# Shaping a nanobody interface against a MarR family regulator

The starting design was a 126-residue nanobody set against a bacterial MarR family transcriptional regulator. Its third binding loop (CDR3) laid aromatic side chains on the target's helices, CDR2 met a polar patch and a proline-rich loop, and CDR1 reached a pair of glutamates.

Target sequence: MNSSMALSALFLDIFRANALLVAAGDQLVAPLGLTSARWQVLGTVAMAPAPQPVAHIARDMGLARQSVQRLVNELVEAGLVELRENPHHRRSKLVCLTDQGRQAVASIHKLQRPWVDGLATGLDSEKIAIAAEVLQTLRQRLAQSTDESSD

Starting nanobody: QVQLVESGGGLVQAGGSLRLSCAVSGRIVGRVGSGWFRQAPGKEREFVATISSFSGSTLYADSVKGRFTISRDTAKNMVFLQMNSLKIEDTALYYCAVIVMSFFYSTPDEDGNTYWGQGTQVTVSS

Residues are numbered sequentially along each chain, not by an antibody convention. All structures and effects came from computational prediction, and none was confirmed by experiment. Each mutant was built from, and compared with, the best design so far, called the incumbent.

## Contacts across the binding loops

The first mutant combined Ser57 to Arg in CDR2 with Pro108 to Glu in CDR3. Ser57 had hydrogen-bonded to target Arg59, while Pro108 had no steady partner. Predicted recognition of the target remained intact. Arg57 formed a salt bridge with target Asp60 and hydrogen bonds to Gln52 and His56, and Glu108 found no partner. The pose shifted, however, and binder Phe103 and Tyr105 lost some packing, which may have cancelled any gain.

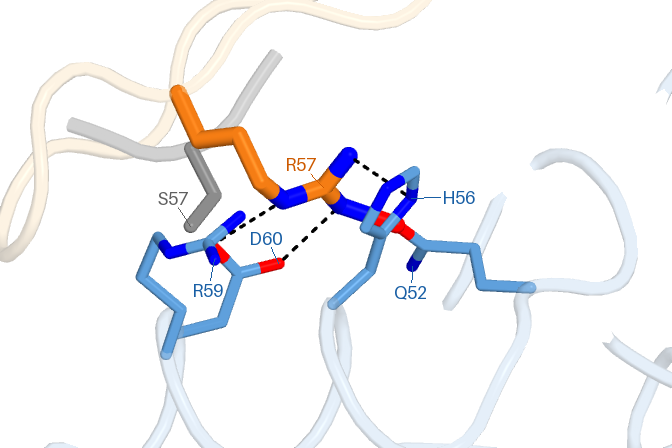
Ser57 to Arg near target Gln52, His56, Arg59 and Asp60, with the old side chain gray, the new one orange and target residues blue. Here and below, any dashes link polar atoms that lie close in one sampled model; only those that persist from model to model count as bonds in the text.

Phe103 to Leu altered a CDR3 residue that lay against target Arg113 and Val116. Computed affinity turned out essentially unchanged. Leucine kept Val116 and met Gln112, suggesting that an aliphatic side chain could serve here as well as a ring.

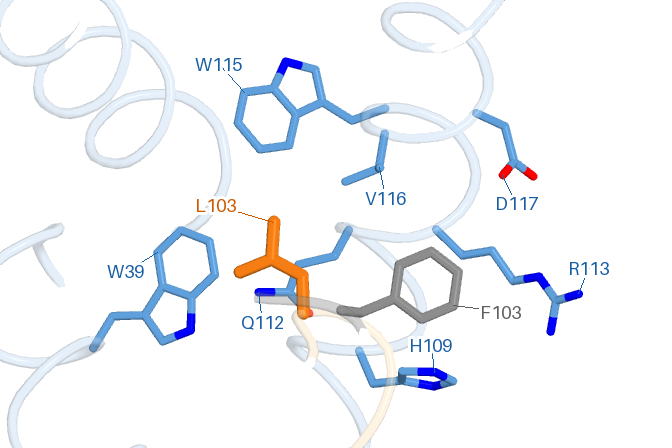
Phe103 to Leu near target Gln112, Arg113 and Val116.

Pro108 to Trp put a large ring where the proline had made no steady contact. The substitution was predicted to be neutral for binding. Tryptophan packed on target Pro49 and hydrogen-bonded to the backbone of Met47; why this brought no gain was unclear.

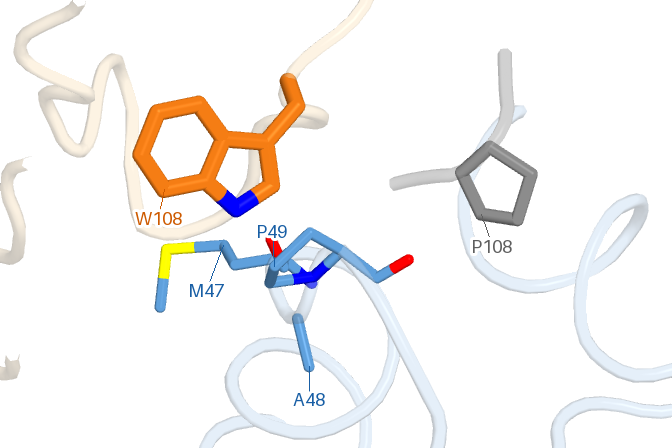
Pro108 to Trp near target Met47, Ala48 and Pro49, with the old binder laid onto the new pose.

Arg27 to Tyr in CDR1 was paired with Pro108 to Tyr. The arginine had formed salt bridges with target Glu126 and Glu133 and leaned on Ala129; the proline lacked a partner. In the model, this mutant looked like a large step backward. It could not be placed on the target with confidence. Since position 108 had accepted tryptophan, loss of the positive charge was the likelier cause, although it was not tested alone.

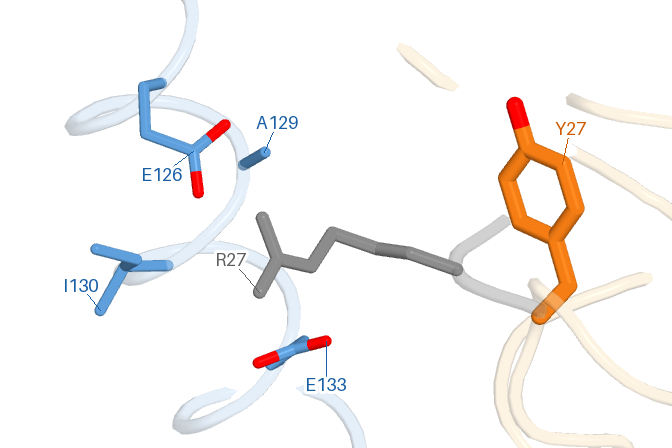
Arg27 to Tyr near target Glu126, Ala129 and Glu133, with the mutant laid onto the earlier design's pose.

## CDR2 and the surface from target Pro49 to Asp60

Ser55 to Met replaced a small residue resting on target Arg59 and Asp60. Predicted recognition was about equal to the incumbent's. Methionine only grazed target Arg59, Gly62 and Asp147, and binder Phe103 slipped off target Val116. The longer chain apparently found no pocket to fill.

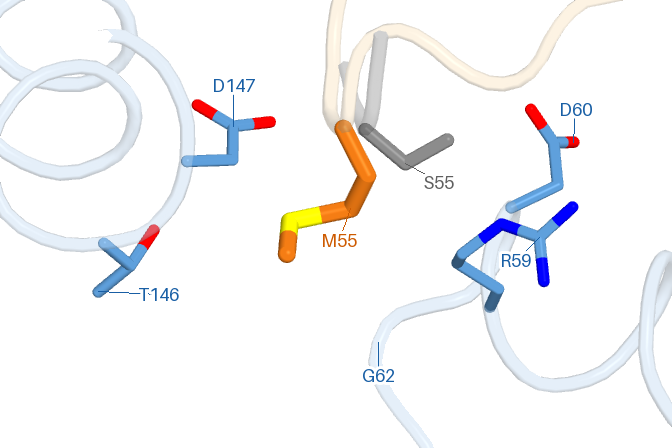
Ser55 to Met near target Arg59, Asp60, Gly62 and Asp147.

Thr50 to Trp enlarged a residue that had only brushed target Pro49. Modelled binding rose, and this mutant became the incumbent. Tryptophan packed against Pro49, while binder Leu59 gave up its contact there. Aromatic faces pair well with proline rings, and the broad indole probably covered this one more fully.

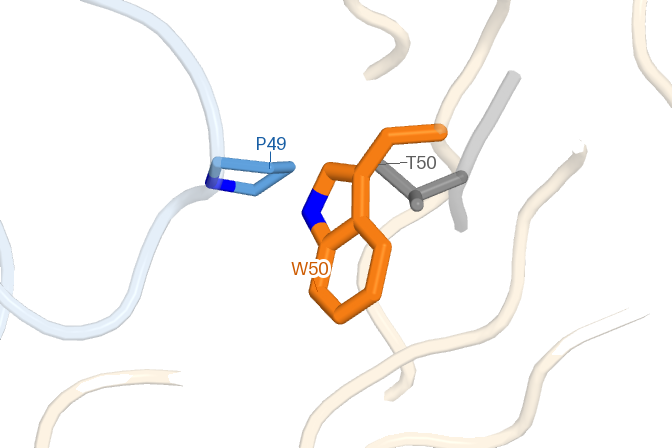
Thr50 to Trp beside target Pro49.

The next mutant carried Ser57 to Glu and Leu59 to Phe. In the incumbent, the serine touched target His56 and hydrogen-bonded to Arg59, and the leucine lay on Ala50 and Gln52. Predicted recognition was poorer. Glu57 formed a salt bridge with target Arg59, but Phe59 retained only Ala50. A poorly fitting ring or an acid too near target Asp60 could have been responsible.

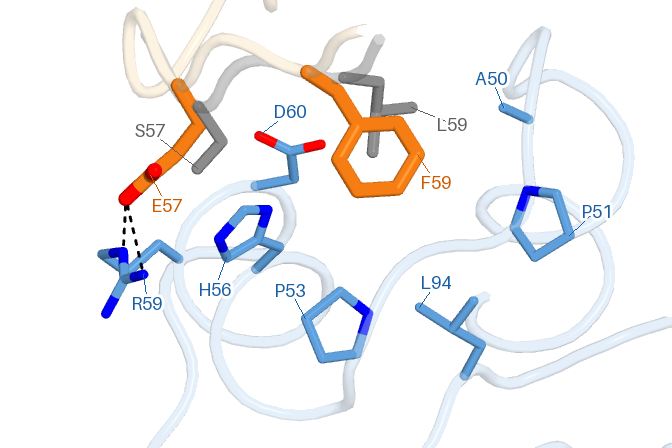
Leu59 to Phe and Ser57 to Glu near target Ala50, His56, Arg59 and Asp60.

Leu59 to His changed that same leucine alone, again at target Ala50 and Gln52. Computed affinity turned out far lower. Histidine kept Gln52 but lost Ala50. Each ring tried here held just one of leucine's two partners, suggesting that a branched, nonpolar shape fitted this loop best.

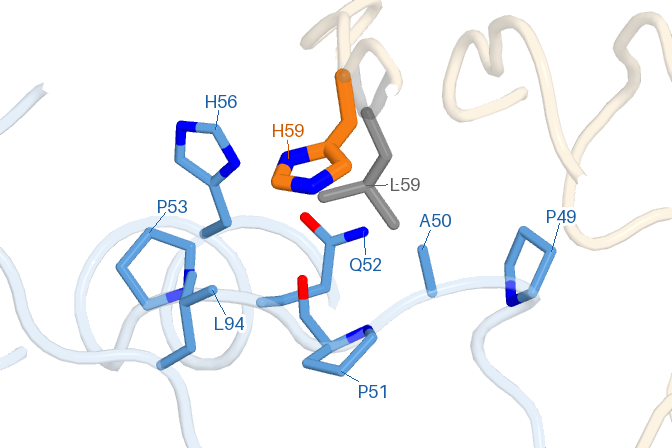
Leu59 to His near the target loop containing Pro49, Ala50 and Gln52.

## CDR3 and the helical face around target Trp39 and Met47

Phe104 to Tyr added a hydroxyl to a residue that packed on target Trp39 and Trp115 and hydrogen-bonded through its backbone to Gln112. The substitution was expected to be neutral for binding. Tyrosine kept only Trp39, so the ring was apparently tolerated despite its reduced contacts. Phenylalanine stayed.

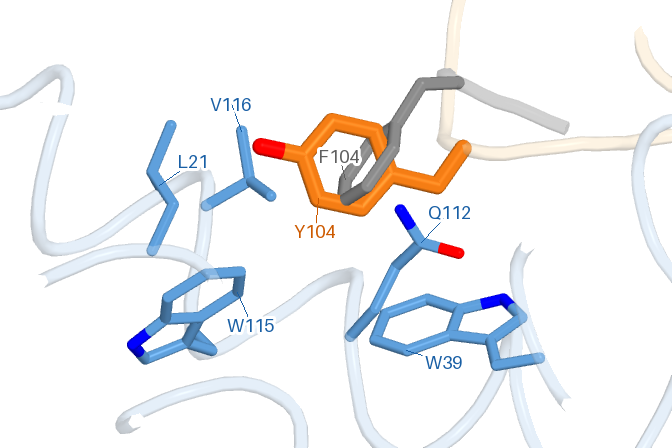
Phe104 to Tyr near target Trp39, Gln112 and Trp115.

Val29 to Ile in CDR1 came with Met101 to Pro in CDR3. The valine had touched target Ala129, and the methionine target Met47. This mutant looked like an improvement in the prediction, and both substitutions were carried forward. Each new residue kept the same partner, and binder Thr107 gained contact with target Ala46. Isoleucine may have fitted more snugly, or proline may have stiffened the loop; their contributions could not be separated.

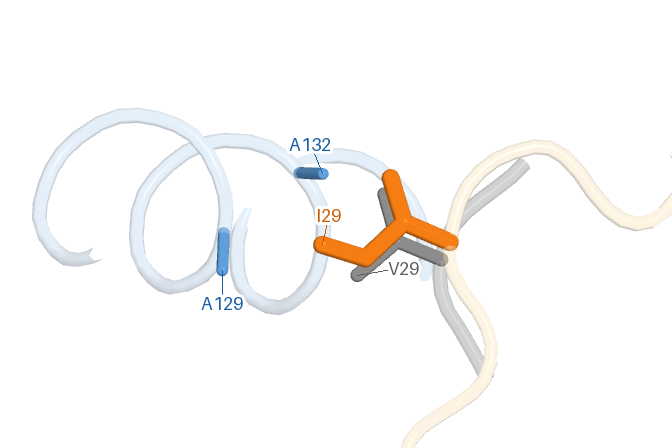
Val29 to Ile near target Ala129 and Ala132.

Thr58 to Lys in CDR2 was combined with Phe104 to Leu. The threonine had skimmed target His56, while the phenylalanine now packed on Trp39 and Gln112 and retained its backbone hydrogen bond. Predicted recognition was far poorer than the incumbent's. Leu104 preserved those contacts, but Lys58 had no steady partner. Nearby, binder Ser55 left target Arg59, Ser57 traded its hydrogen bond there for simple packing, and Leu59 left target Ala50. Either a disturbed CDR2 or the smaller surface of Leu104 might explain the drop.

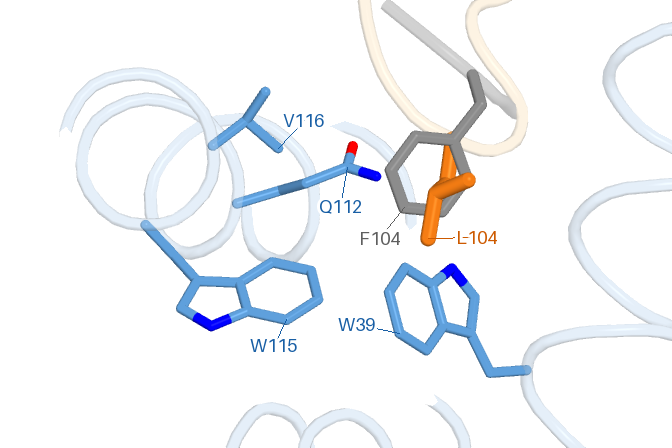
Phe104 to Leu near target Trp39, Gln112, Trp115 and Val116.

Tyr105 to Ser removed a ring that spanned target Trp39, Gln40, Gly43 and Met47. Modelled binding dropped sharply. Serine made no steady contact, and binder Val32 and Ile99 lost target Met47 and Pro49, respectively. Glycine leaves a hollow on a helix surface, and the ring had probably anchored the loop by filling it.

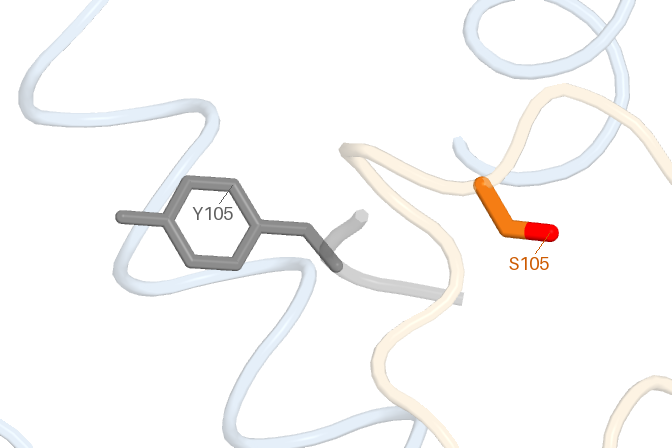
Tyr105 to Ser, with the old binder laid onto the new pose and no target residue close enough to draw.

Phe104 to Tyr was then tried in the incumbent containing Ile29 and Pro101, where the phenylalanine held target Trp39 and Gln112. This time, predicted recognition was poorer. Tyrosine touched only target Val116, and binder Val32, Ile99 and Phe103 lost packing. The proline-containing loop may have been less able to accommodate the hydroxyl: a substitution's effect can depend on its background.

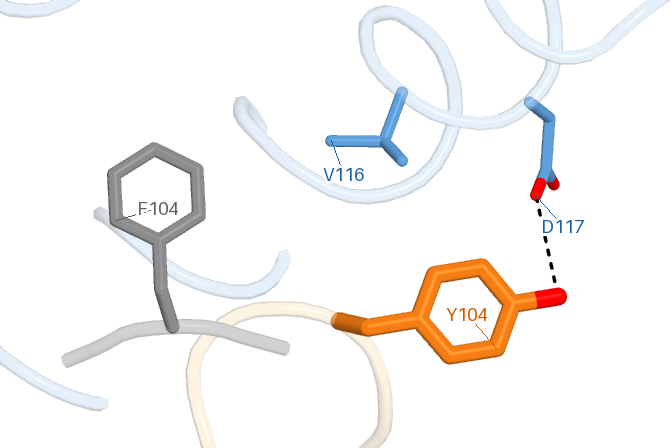
Phe104 to Tyr near target Val116 and Asp117, with the old binder laid onto the new pose.

Phe54 to Ser in CDR2 was joined with Phe103 to Gly. The first ring had rested on target Asp60 and Arg139, the second on Gln112, Arg113 and Val116. Computed affinity turned out lower. Ser54 hydrogen-bonded to the backbone of target Asp60, Gly103 scarcely reached Gln112, and other CDR3 contacts loosened. One hydrogen bond probably could not repay so much lost packing, though neither substitution was isolated.

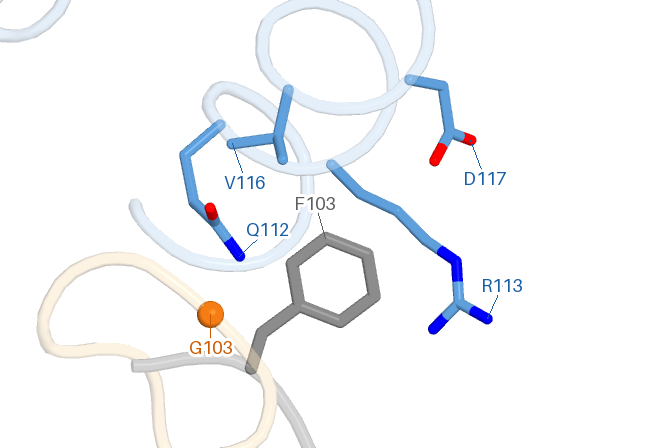
Phe103 to Gly near target Gln112, Arg113, Val116 and Asp117.

Tyr105 to Phe was paired with Pro108 to Trp. The tyrosine covered target Trp39, Gln40, Gly43 and Met47, and the proline by now touched Met47. The pair was predicted to benefit binding, and both were kept. Phe105 preserved the ring's contacts without the hydroxyl. Trp108 spread across target Met47, Ala48 and Pro49 and made a backbone-to-backbone hydrogen bond with Ala46. Broader nonpolar coverage plausibly helped, but Trp108 alone had been neutral in the starting design, so neither substitution could take sole credit.

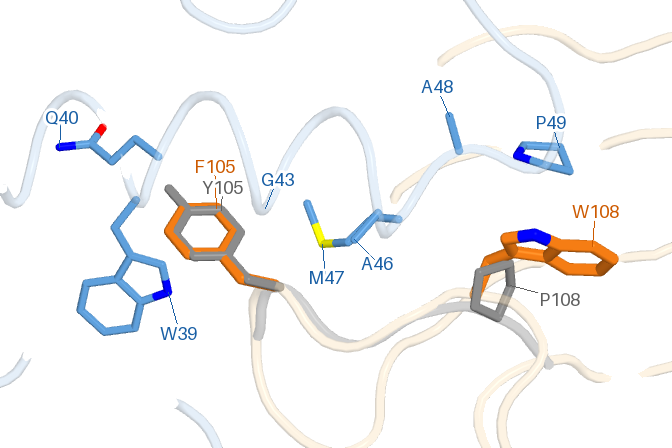
Tyr105 to Phe and Pro108 to Trp along the target surface from Trp39 to Pro49.

## What the target asks of a binder

That mutant was the best design overall, carrying Ile29, Trp50, Pro101, Phe105 and Trp108. Its interface was modelled with confidence, and its predicted binding was far better than the starting design's.

Final nanobody: QVQLVESGGGLVQAGGSLRLSCAVSGRIIGRVGSGWFRQAPGKEREFVAWISSFSGSTLYADSVKGRFTISRDTAKNMVFLQMNSLKIEDTALYYCAVIVPSFFFSTWDEDGNTYWGQGTQVTVSS

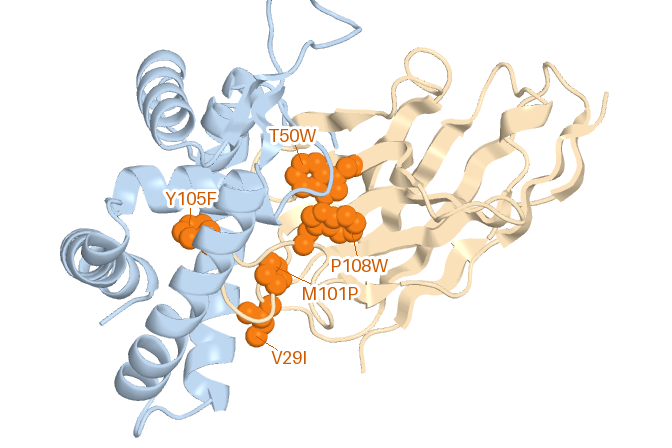
The final complex, with the target pale blue, the binder pale orange and side chains differing from the start shown as orange spheres.

The predictions favored nonpolar coverage of the target from Trp39 to Pro49: an aromatic ring at binder position 105 over target Gly43, tryptophan at 50 against target Pro49, and phenylalanine at 104 beside target Trp39. Trp108 with Phe105, and Ile29 with Pro101, were favored as pairs. Binder position 59 was best served by leucine, while 103 accepted leucine or phenylalanine. At the polar margins, the models supported keeping binder Arg27 opposite target Glu126 and Glu133; nothing tried surpassed the small serines facing target Arg59 and Asp60.

The predictions argued against shrinking binder residue 105, placing rings at 59, adding a hydroxyl at 104 in the later background, or stripping the rings from 54 and 103 together. New salt bridges offered no predicted gain in mutants that also lost packing.